Interviewer: The target is a phage gp6-like head-tail connector protein from Bacillales: MKPEEVPVEMLEDFKARMRIFHKTEDKNLRRLLSSSYAAVQSTCGKFDIKNNIEGEELVFERARYAYYDSVEFFEPNFVRRLHAFGMSLVVLEDETV

The starting antibody Fv is: VH: QVHLQQSGAELMKPGASVKISCKATGYNFNHGNQEWVKQRPGHGLEWLGEIDHKYGETHYNEKFKGKATFTTDTSSNTAYMQLSSLTSEDSAVYYCSRRDMIHYDYYWGQGTSVTVSS VL: DIVMTQATPSIPVTPGESVSISCRSNKSREDLKTYIELYWFLQRPGQSPRLLIFRTSYLDSGVPDRFSGSGSGTAFTLRISRVEAADVGIYFCLQATYDPPTFGAGTKLELK

Here is the predicted structure of the unmutated complex.
């Protein structure tokens, strides 16, 4: 997902979490959300963010860490949640027909 | 340990200006904005606005725009709030506060009492 | 501006009782964002506010687990089980999702 493809509602939900009331950083925030989505998918597996509440939450948490130049602490602090989410994606694939 | 130390109490005359300081000491957790809050009996707590540590940008509660002005001195980790054209309505305790957006800690200064005598 | 209403200005309590403190937004349900930054603070006499609960239900570090927060939409609750004498003071909610952030008027918890 390119930064310009980030849905406006996803951007606005992230801004609410971050207590950001202005639009002056929107381009950078879209970039952080896009890169975080790619990173979570690289770690956990592909998913549709619209249909995965935990996946979206992990993307938001990574973007929050990246916004404050702290991204190196994201994976260590979220290792259990990343693992559980990755496993849930495997289980869903195996539940075909 | 993060600590916010505010300047001392101020007794002011109507029409004057006052500048309140808020110095952060301890670990440097610059993961959020410096906020200012006003407290008066009968009016509760009122959020005055914030200053962005990263870009120095200010965001004011519209109610207090023109009354309060925020600045920072990053070399000393000190934020300032100036109140202008003081009236009795400005008599209050003013707090600085900071929300750490990484660790979810919330720090408050001890408060600065401003009294405007008429 | 969003008005946060704490309908009960004072609650008398006996130590050991459980108490709930309410906070309600006047925001329309149709205009609600998915994520709400809702905080609870305690201010003891002569002291600065202290954070108890952030993001509606998350306990701040060092706050006893007899404190809990809940709510969604426009209505929020702080619960205190087994109230202690040290819990007396004024409890404020704060919404920080909508500009400007706004506080409730406070609910005073006092011993009978």
């Amino acid at each position: 997902m390119k930064p310009e493809e980030v849905p406006v509602e996803m951007l606005e939900d992230f801004k609410a979490r971050m207590r950001i009331f202005h639009k002056t950083e929107d381009k950078n925030l879209r970039r952080l959300l896009s890169s975080s989505y790619a990173a979570v998918q690289s770690t956990c597996g592909k998913f549709d963010i619209k249909n995965n509440i935990e996946g979206e939450e992990l993307v938001f948490e990574r973007a929050r860490y990246a916004y404050y130049d702290s991204v190196e602490f994201f994976e260590p602090n979220f290792v259990r949640r990343l693992h559980a989410f990755g496993m849930s994606l495997v289980v869903l694939e195996d539940e075909t027909v | 340990q993060v600590h916010l130390q505010q300047s001392g109490a101020e007794l002011m005359k109507p029409g004057a200006s006052v500048k309140i300081s808020c110095k952060a000491t301890g670990y440097n957790f610059n993961h959020g904005n410096q906020e200012w809050v006003k407290q008066r009996p009968g009016h509760g707590l009122e959020w005055l606005g914030e200053i962005d540590h990263k870009y120095g940008e200010t965001h004011y509660n519209e109610k207090f725009k023109g009354k309060a002005t925020f600045t920072t001195d990053t070399s000393s980790n000190t934020a300032y709030m100036q109140l202008s054209s003081l009236t009795s309505e400005d008599s209050a305790v003013y707090y600085c506060s900071r929300r750490d957006m990484i660790h979810y800690d919330y720090y408050w200064g001890q408060g600065t009492s401003v009294t405007v005598s008429s | 501006d969003i008005v946060m209403t704490q309908a009960t200005p004072s609650i008398p309590v006996t130590p050991g009782e459980s108490v709930s403190i309410s906070c309600r937004s006047n925001k329309s349900r149709e205009d609600l964002k998915t994520y709400i930054e809702l905080y609870w603070f305690l201010q003891r006499p002569g002291q600065s506010p202290r954070l108890l609960i952030f993001r509606t239900s998350y306990l701040d570090s060092g706050v006893p687990d007899r404190f809990s927060g809940s709510g969604s939409g426009t209505a929020f609750t702080l619960r205190i089980s087994r109230v202690e004498a040290a819990d007396v003071g004024i409890y404020f909610c704060l919404q920080a999702t909508y500009d400007p952030p706004t506080f409730g008027a406070g609910t005073k918890l006092e011993l009978k």

Designer: All structures and binding effects here are computed predictions and should not be taken as measurements.

Interviewer: Number each chain sequentially, with H: for heavy, L: for light and no prefix for the target. H:Asn33, in CDR-H1, has no steady target contact. Is predicted binding worse or better with H:Asn33 to His?

Designer: Worse. Histidine only grazes Tyr68, while H:Arg99 packs against the like-charged Arg19. The cause is unclear.

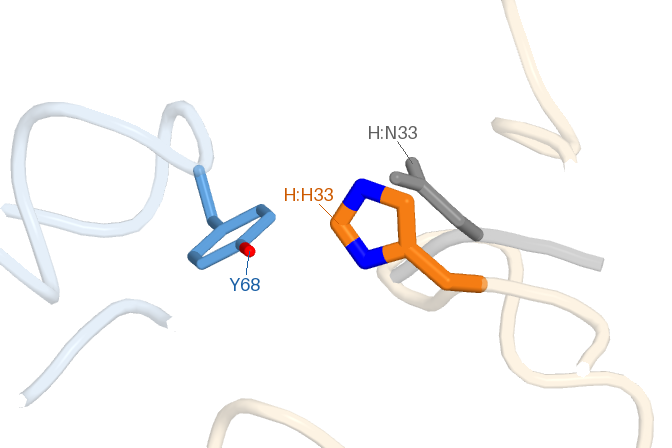
H:Asn33 to His near Tyr68, with the old side chain gray, the new one orange and the target blue. Each close-up shows one of several predicted models, with close polar atoms joined by dashes; only those that persist from model to model count as bonds in the text.

Interviewer: H:Ile102, in CDR-H3, packs against Tyr65 and Tyr68, and its backbone hydrogen-bonds to Arg64. Is H:Ile102 to Val harmful or helpful?

Designer: Helpful, the predictions suggest, so this candidate becomes the incumbent. Valine keeps those contacts and adds Ser70 and Phe73, and H:His103 also reaches Phe73. The smaller side chain probably lets the loop settle against this aromatic patch.

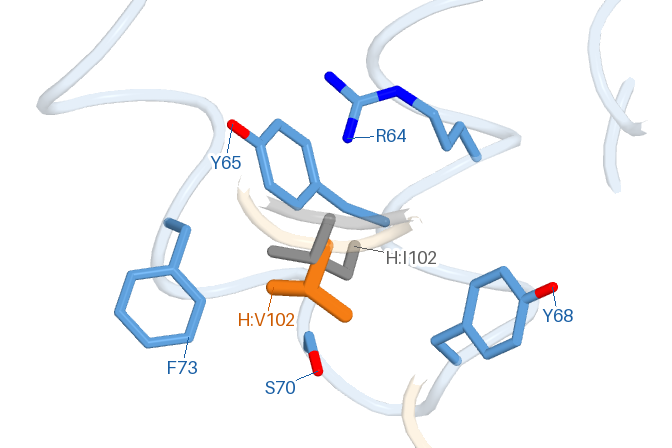
H:Ile102 to Val with Arg64, Tyr65, Tyr68, Ser70 and Phe73.

Interviewer: H:Glu35 forms a salt bridge with Arg19; H:Asp52 has no stable contact. What is your verdict on H:Glu35 to Leu with H:Asp52 to Glu?

Designer: A hindrance, as modelled. Neither new residue engages the target, and the pose shifts. H:Asn33 and H:Glu50 reach Arg19, but the salt bridge, hydrogen bonds to Arg19 and Asp13, and H:His103's packing on Phe73 disappear. Neither replacement can be singled out.

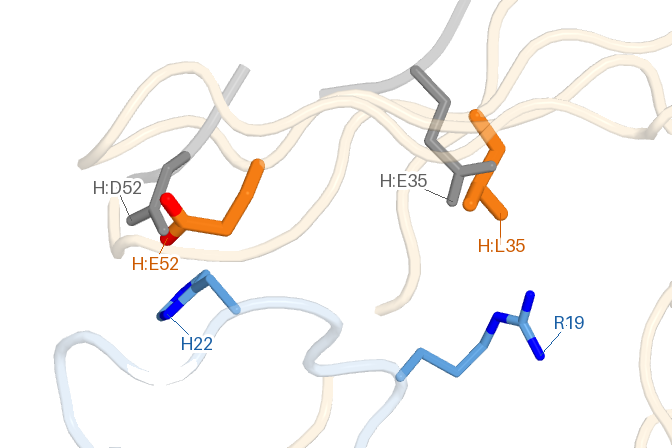
H:Glu35 to Leu and H:Asp52 to Glu, with Arg19 and His22.

Interviewer: L:Asp31 makes no steady contact, and L:Pro101, in CDR-L3, rests on Phe21. Should L:Asp31 to Leu with L:Pro101 to Lys go into affinity maturation?

Designer: Yes; the pair is predicted to boost binding and joins the incumbent. The leucine stays out of contact, and the lysine lies against Arg19 despite their like charges. The pose shifts: H:Glu35 loses its salt bridge, but H:Asn33 hydrogen-bonds to Arg19's backbone, H:Glu50 packs against Arg19, and H:His31 meets Tyr68. The new fit may explain the gain, which belongs to the pair.

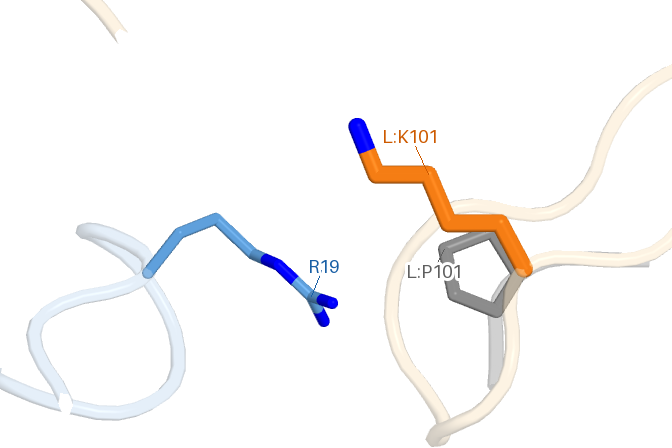
L:Pro101 to Lys beside Arg19, with the old binder laid onto the new pose.

Interviewer: With that backbone hydrogen bond in place, is binding worse or better with H:Asn33 to His?

Designer: Far worse, by prediction. Histidine packs against Arg19 without the bond. H:Glu50 loses Phe21, and H:Lys54 loses its salt bridge to Glu25. The bulkier ring may displace this target loop.

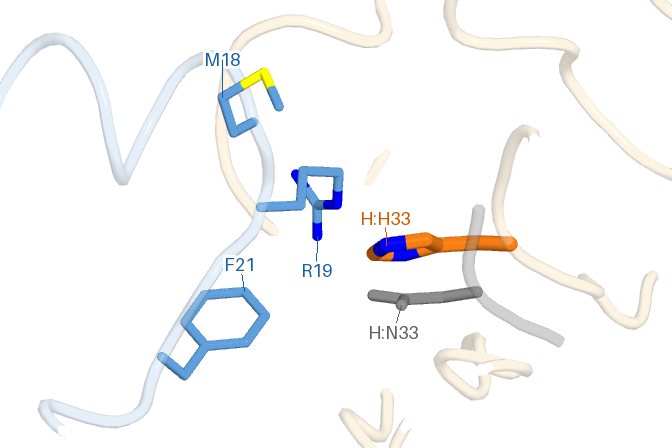
H:Asn33 to His with Met18, Arg19 and Phe21.

Interviewer: H:His59 lies against Phe21, while H:Tyr104 packs against Arg64 and hydrogen-bonds to it. Is H:His59 to Phe with H:Tyr104 to Lys harmful or helpful?

Designer: Very harmful, apparently. No reliable pose is predicted, so there are no contacts to interpret.

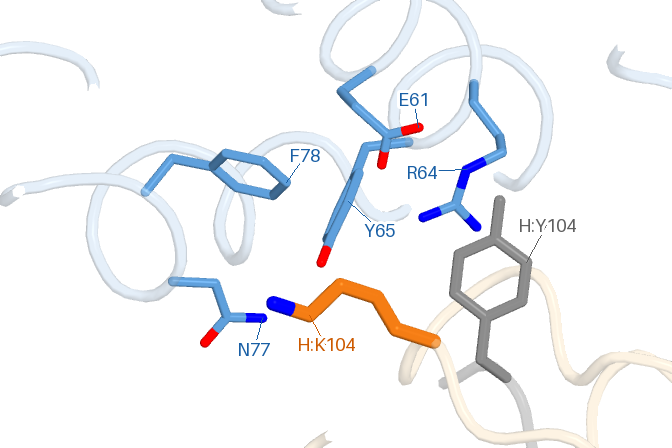
H:Tyr104 to Lys with Glu61, Arg64, Tyr65, Asn77 and Phe78.

Interviewer: H:His103 packs against Phe73. Is H:His103 to Tyr a help, a hindrance or neither?

Designer: A predicted hindrance. Tyrosine only brushes Phe73, and H:Val102 loses both Tyr65 and its bond to Arg64. The larger ring may unseat its neighbor.

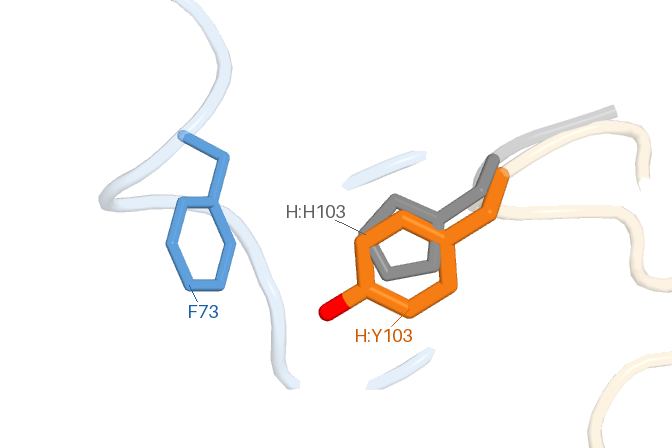
H:His103 to Tyr beside Phe73.

Interviewer: Should H:Tyr104 to Lys, alone at that Arg64 contact, go into maturation?

Designer: No; it is expected to undermine binding badly. Lysine holds no steady contact, H:Met101 leaves Met18, and both H:Met101 and H:Val102 lose their backbone bonds to Arg64. Repulsion between lysine and arginine is a plausible cause.

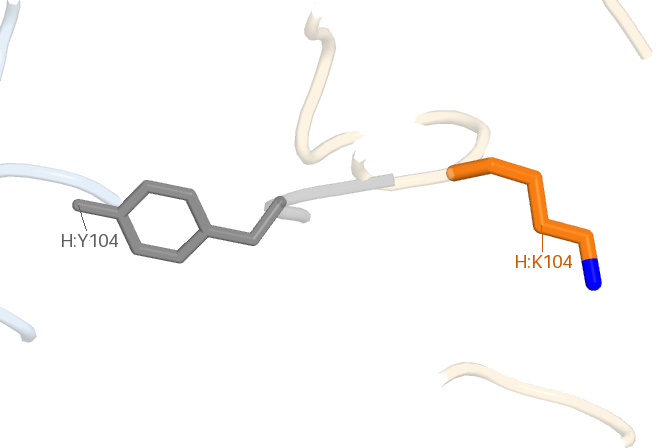
H:Tyr104 to Lys, with the old binder laid onto the new pose and no target residue close enough to draw.

Interviewer: H:Asn30 just grazes Tyr68. Is binding worse or better with H:Asn30 to Gly?

Designer: Neither; predicted binding is about the same, and the incumbent stays. The faint contact disappears, so it probably contributes little.

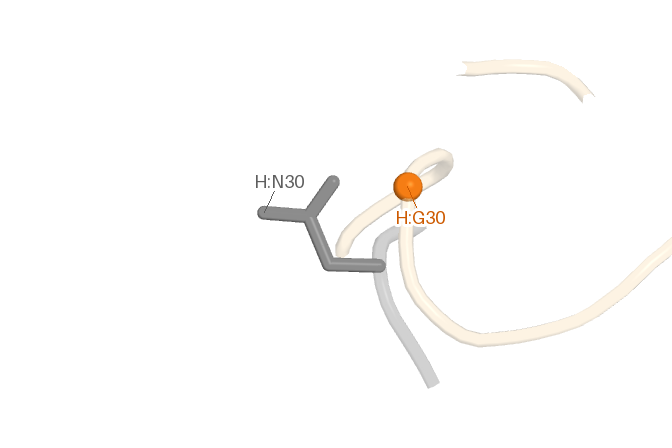
H:Asn30 to Gly, with no target residue near enough to show.

Interviewer: H:Gly32 also skims Tyr68. Is H:Gly32 to Ala harmful or helpful?

Designer: Very harmful, in the predictions. Alanine makes no steady contact, which hardly explains so large a drop. The loop may need a backbone shape that glycine adopts more easily.

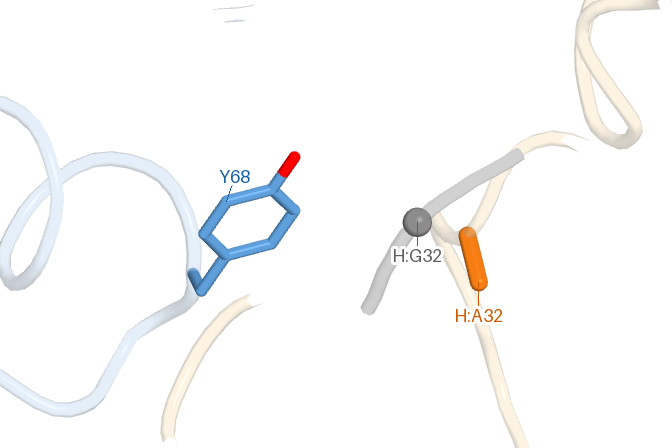
H:Gly32 to Ala near Tyr68.

Interviewer: H:Tyr104 still packs against Arg64 and hydrogen-bonds to it. Your verdict on H:Tyr104 to Leu?

Designer: A help, as computed, and this candidate is the new incumbent. Leucine keeps the packing without the hydrogen bond. Given the lysine result, a compact, uncharged side chain seems to suit the hydrocarbon stretch of Arg64.

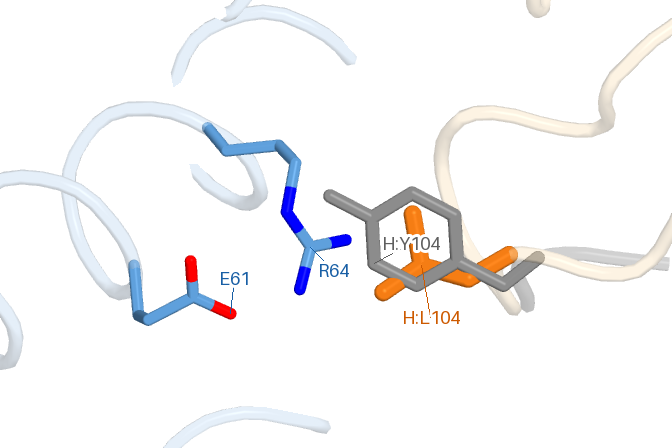
H:Tyr104 to Leu with Glu61 and Arg64.

Interviewer: L:Lys33, in CDR-L1, has no lasting target contact. Should L:Lys33 to Arg go into maturation?

Designer: Optional; predicted binding seems unaffected, and it is not carried forward. Arginine keeps the charge and likewise stays off the target.

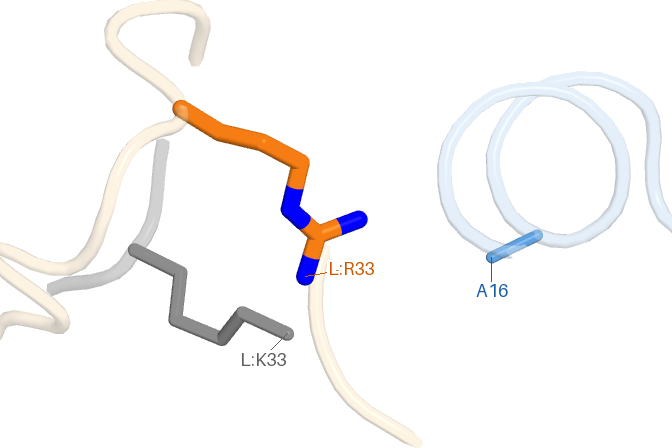
L:Lys33 to Arg near Ala16, with the old binder laid onto the new pose.

Interviewer: H:Asn33 still bonds to Arg19's backbone. In this incumbent, is binding worse or better with H:Asn33 to His?

Designer: Worse, the predictions say. Packing again replaces the bond, and H:Glu50 again loses Phe21. Histidine also hurts in the starting design, which lacks that bond, so its shape may be part of the problem.

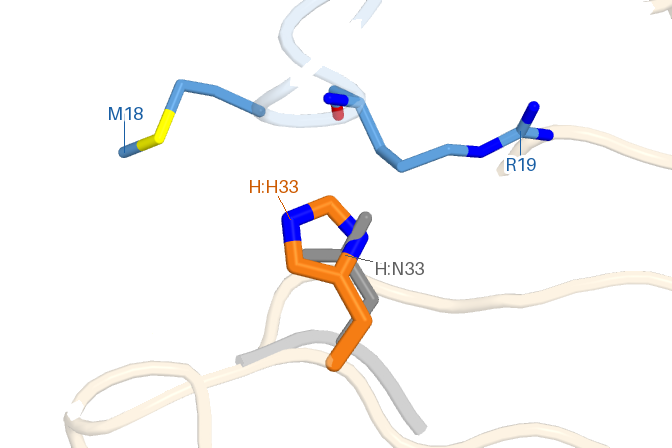
H:Asn33 to His with Met18 and Arg19.

Interviewer: H:His31 packs against Tyr68. L:Arg55 forms a salt bridge with Glu61, close to the like-charged Arg17 and Arg64. Is H:His31 to Lys with L:Arg55 to His harmful or helpful?

Designer: Very harmful, as modelled. The lysine packs against Tyr68, bonds to its backbone and pairs with Asp69, but the histidine scarcely reaches Glu61. H:Met101 loses Met18, and H:Val102 loses Tyr68 and its Arg64 bond. Those losses probably outweigh the gains, though either replacement could be responsible.

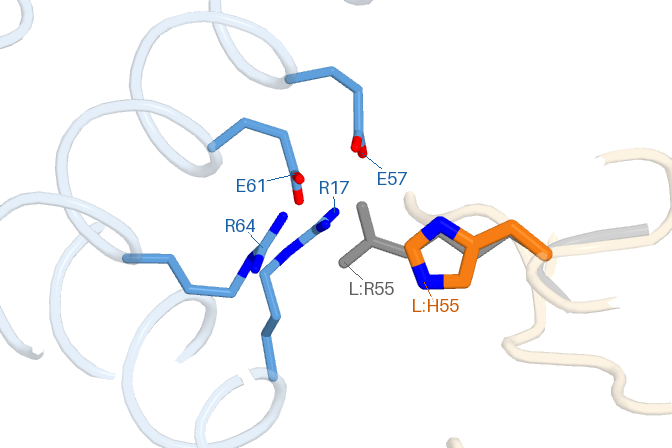
L:Arg55 to His with Arg17, Glu57, Glu61 and Arg64.

Interviewer: L:Leu32 has no steady contact. Is L:Leu32 to Gly a help, a hindrance or neither?

Designer: Neither, really, in the predictions, so the incumbent stands. Glycine also stays clear of the target, which probably explains the tolerance.

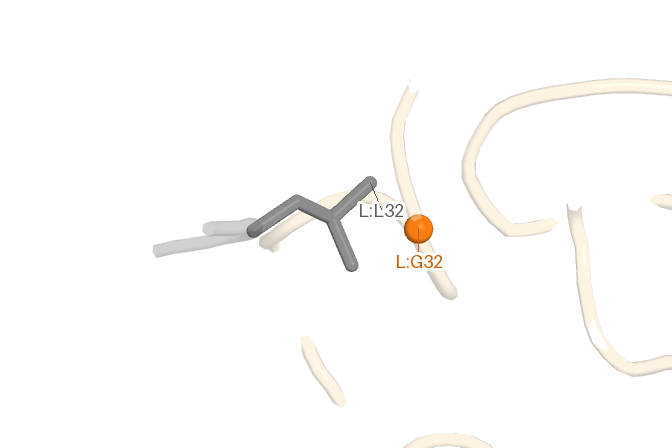
L:Leu32 to Gly, with the old binder laid onto the new pose and no target residue close enough to draw.

Interviewer: H:Asn33 holds Arg19's backbone, and H:His103 lies against Phe73. Should H:Asn33 to His with H:His103 to Thr go into maturation?

Designer: No; the pair is predicted to weaken binding. The new histidine only grazes Arg19, and threonine makes no steady contact. H:Glu50 loses Phe21, and H:Val102 loses Phe73. Since the first replacement hurts alone, threonine's share is uncertain.

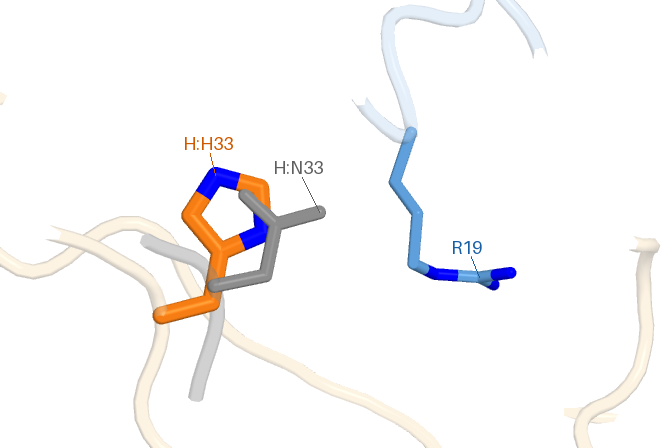
H:Asn33 to His beside Arg19.

Interviewer: Which design comes out best overall?

Designer: The one carrying H:Ile102 to Val, H:Tyr104 to Leu, L:Asp31 to Leu and L:Pro101 to Lys. It is predicted to bind far better than the start, with a confidently modelled interface.

Its sequence is: VH: QVHLQQSGAELMKPGASVKISCKATGYNFNHGNQEWVKQRPGHGLEWLGEIDHKYGETHYNEKFKGKATFTTDTSSNTAYMQLSSLTSEDSAVYYCSRRDMVHLDYYWGQGTSVTVSS VL: DIVMTQATPSIPVTPGESVSISCRSNKSRELLKTYIELYWFLQRPGQSPRLLIFRTSYLDSGVPDRFSGSGSGTAFTLRISRVEAADVGIYFCLQATYDPKTFGAGTKLELK

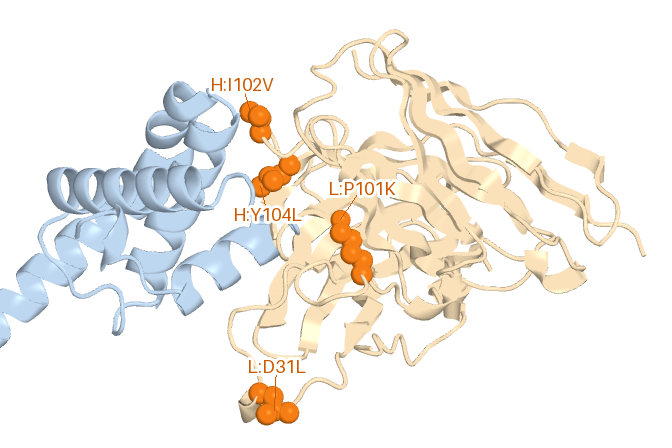
The whole final complex, with the target pale blue, the binder pale orange and the changed side chains as orange spheres.

Interviewer: What does this target want from a binder?

Designer: Against its helices, the predictions favor compact, nonpolar CDR-H3 side chains: H:Val102 among Tyr65, Tyr68 and Phe73, and H:Leu104 along Arg64. H:Met101 covers Met18 and Tyr68 and, like H:Val102, bonds to Arg64 through its backbone. H:His103 meets Phe73, H:His31 meets Tyr68, and L:Arg55 pairs with Glu61.

At the loop from Arg19 to Glu25, they favor polar partners. H:Asn33 bonds to Arg19's backbone, while H:Glu50 and L:Asp99 balance its charge, perhaps making L:Lys101 tolerable. H:Lys54 and H:Tyr55 hold Glu25, and H:His59 packs against Phe21.

They argue for keeping H:Gly32, and against histidine at H:33, tyrosine at H:103 and lysine at H:104. The peripheral H:30, L:32 and L:33 tolerate the replacements tried, without predicted gain.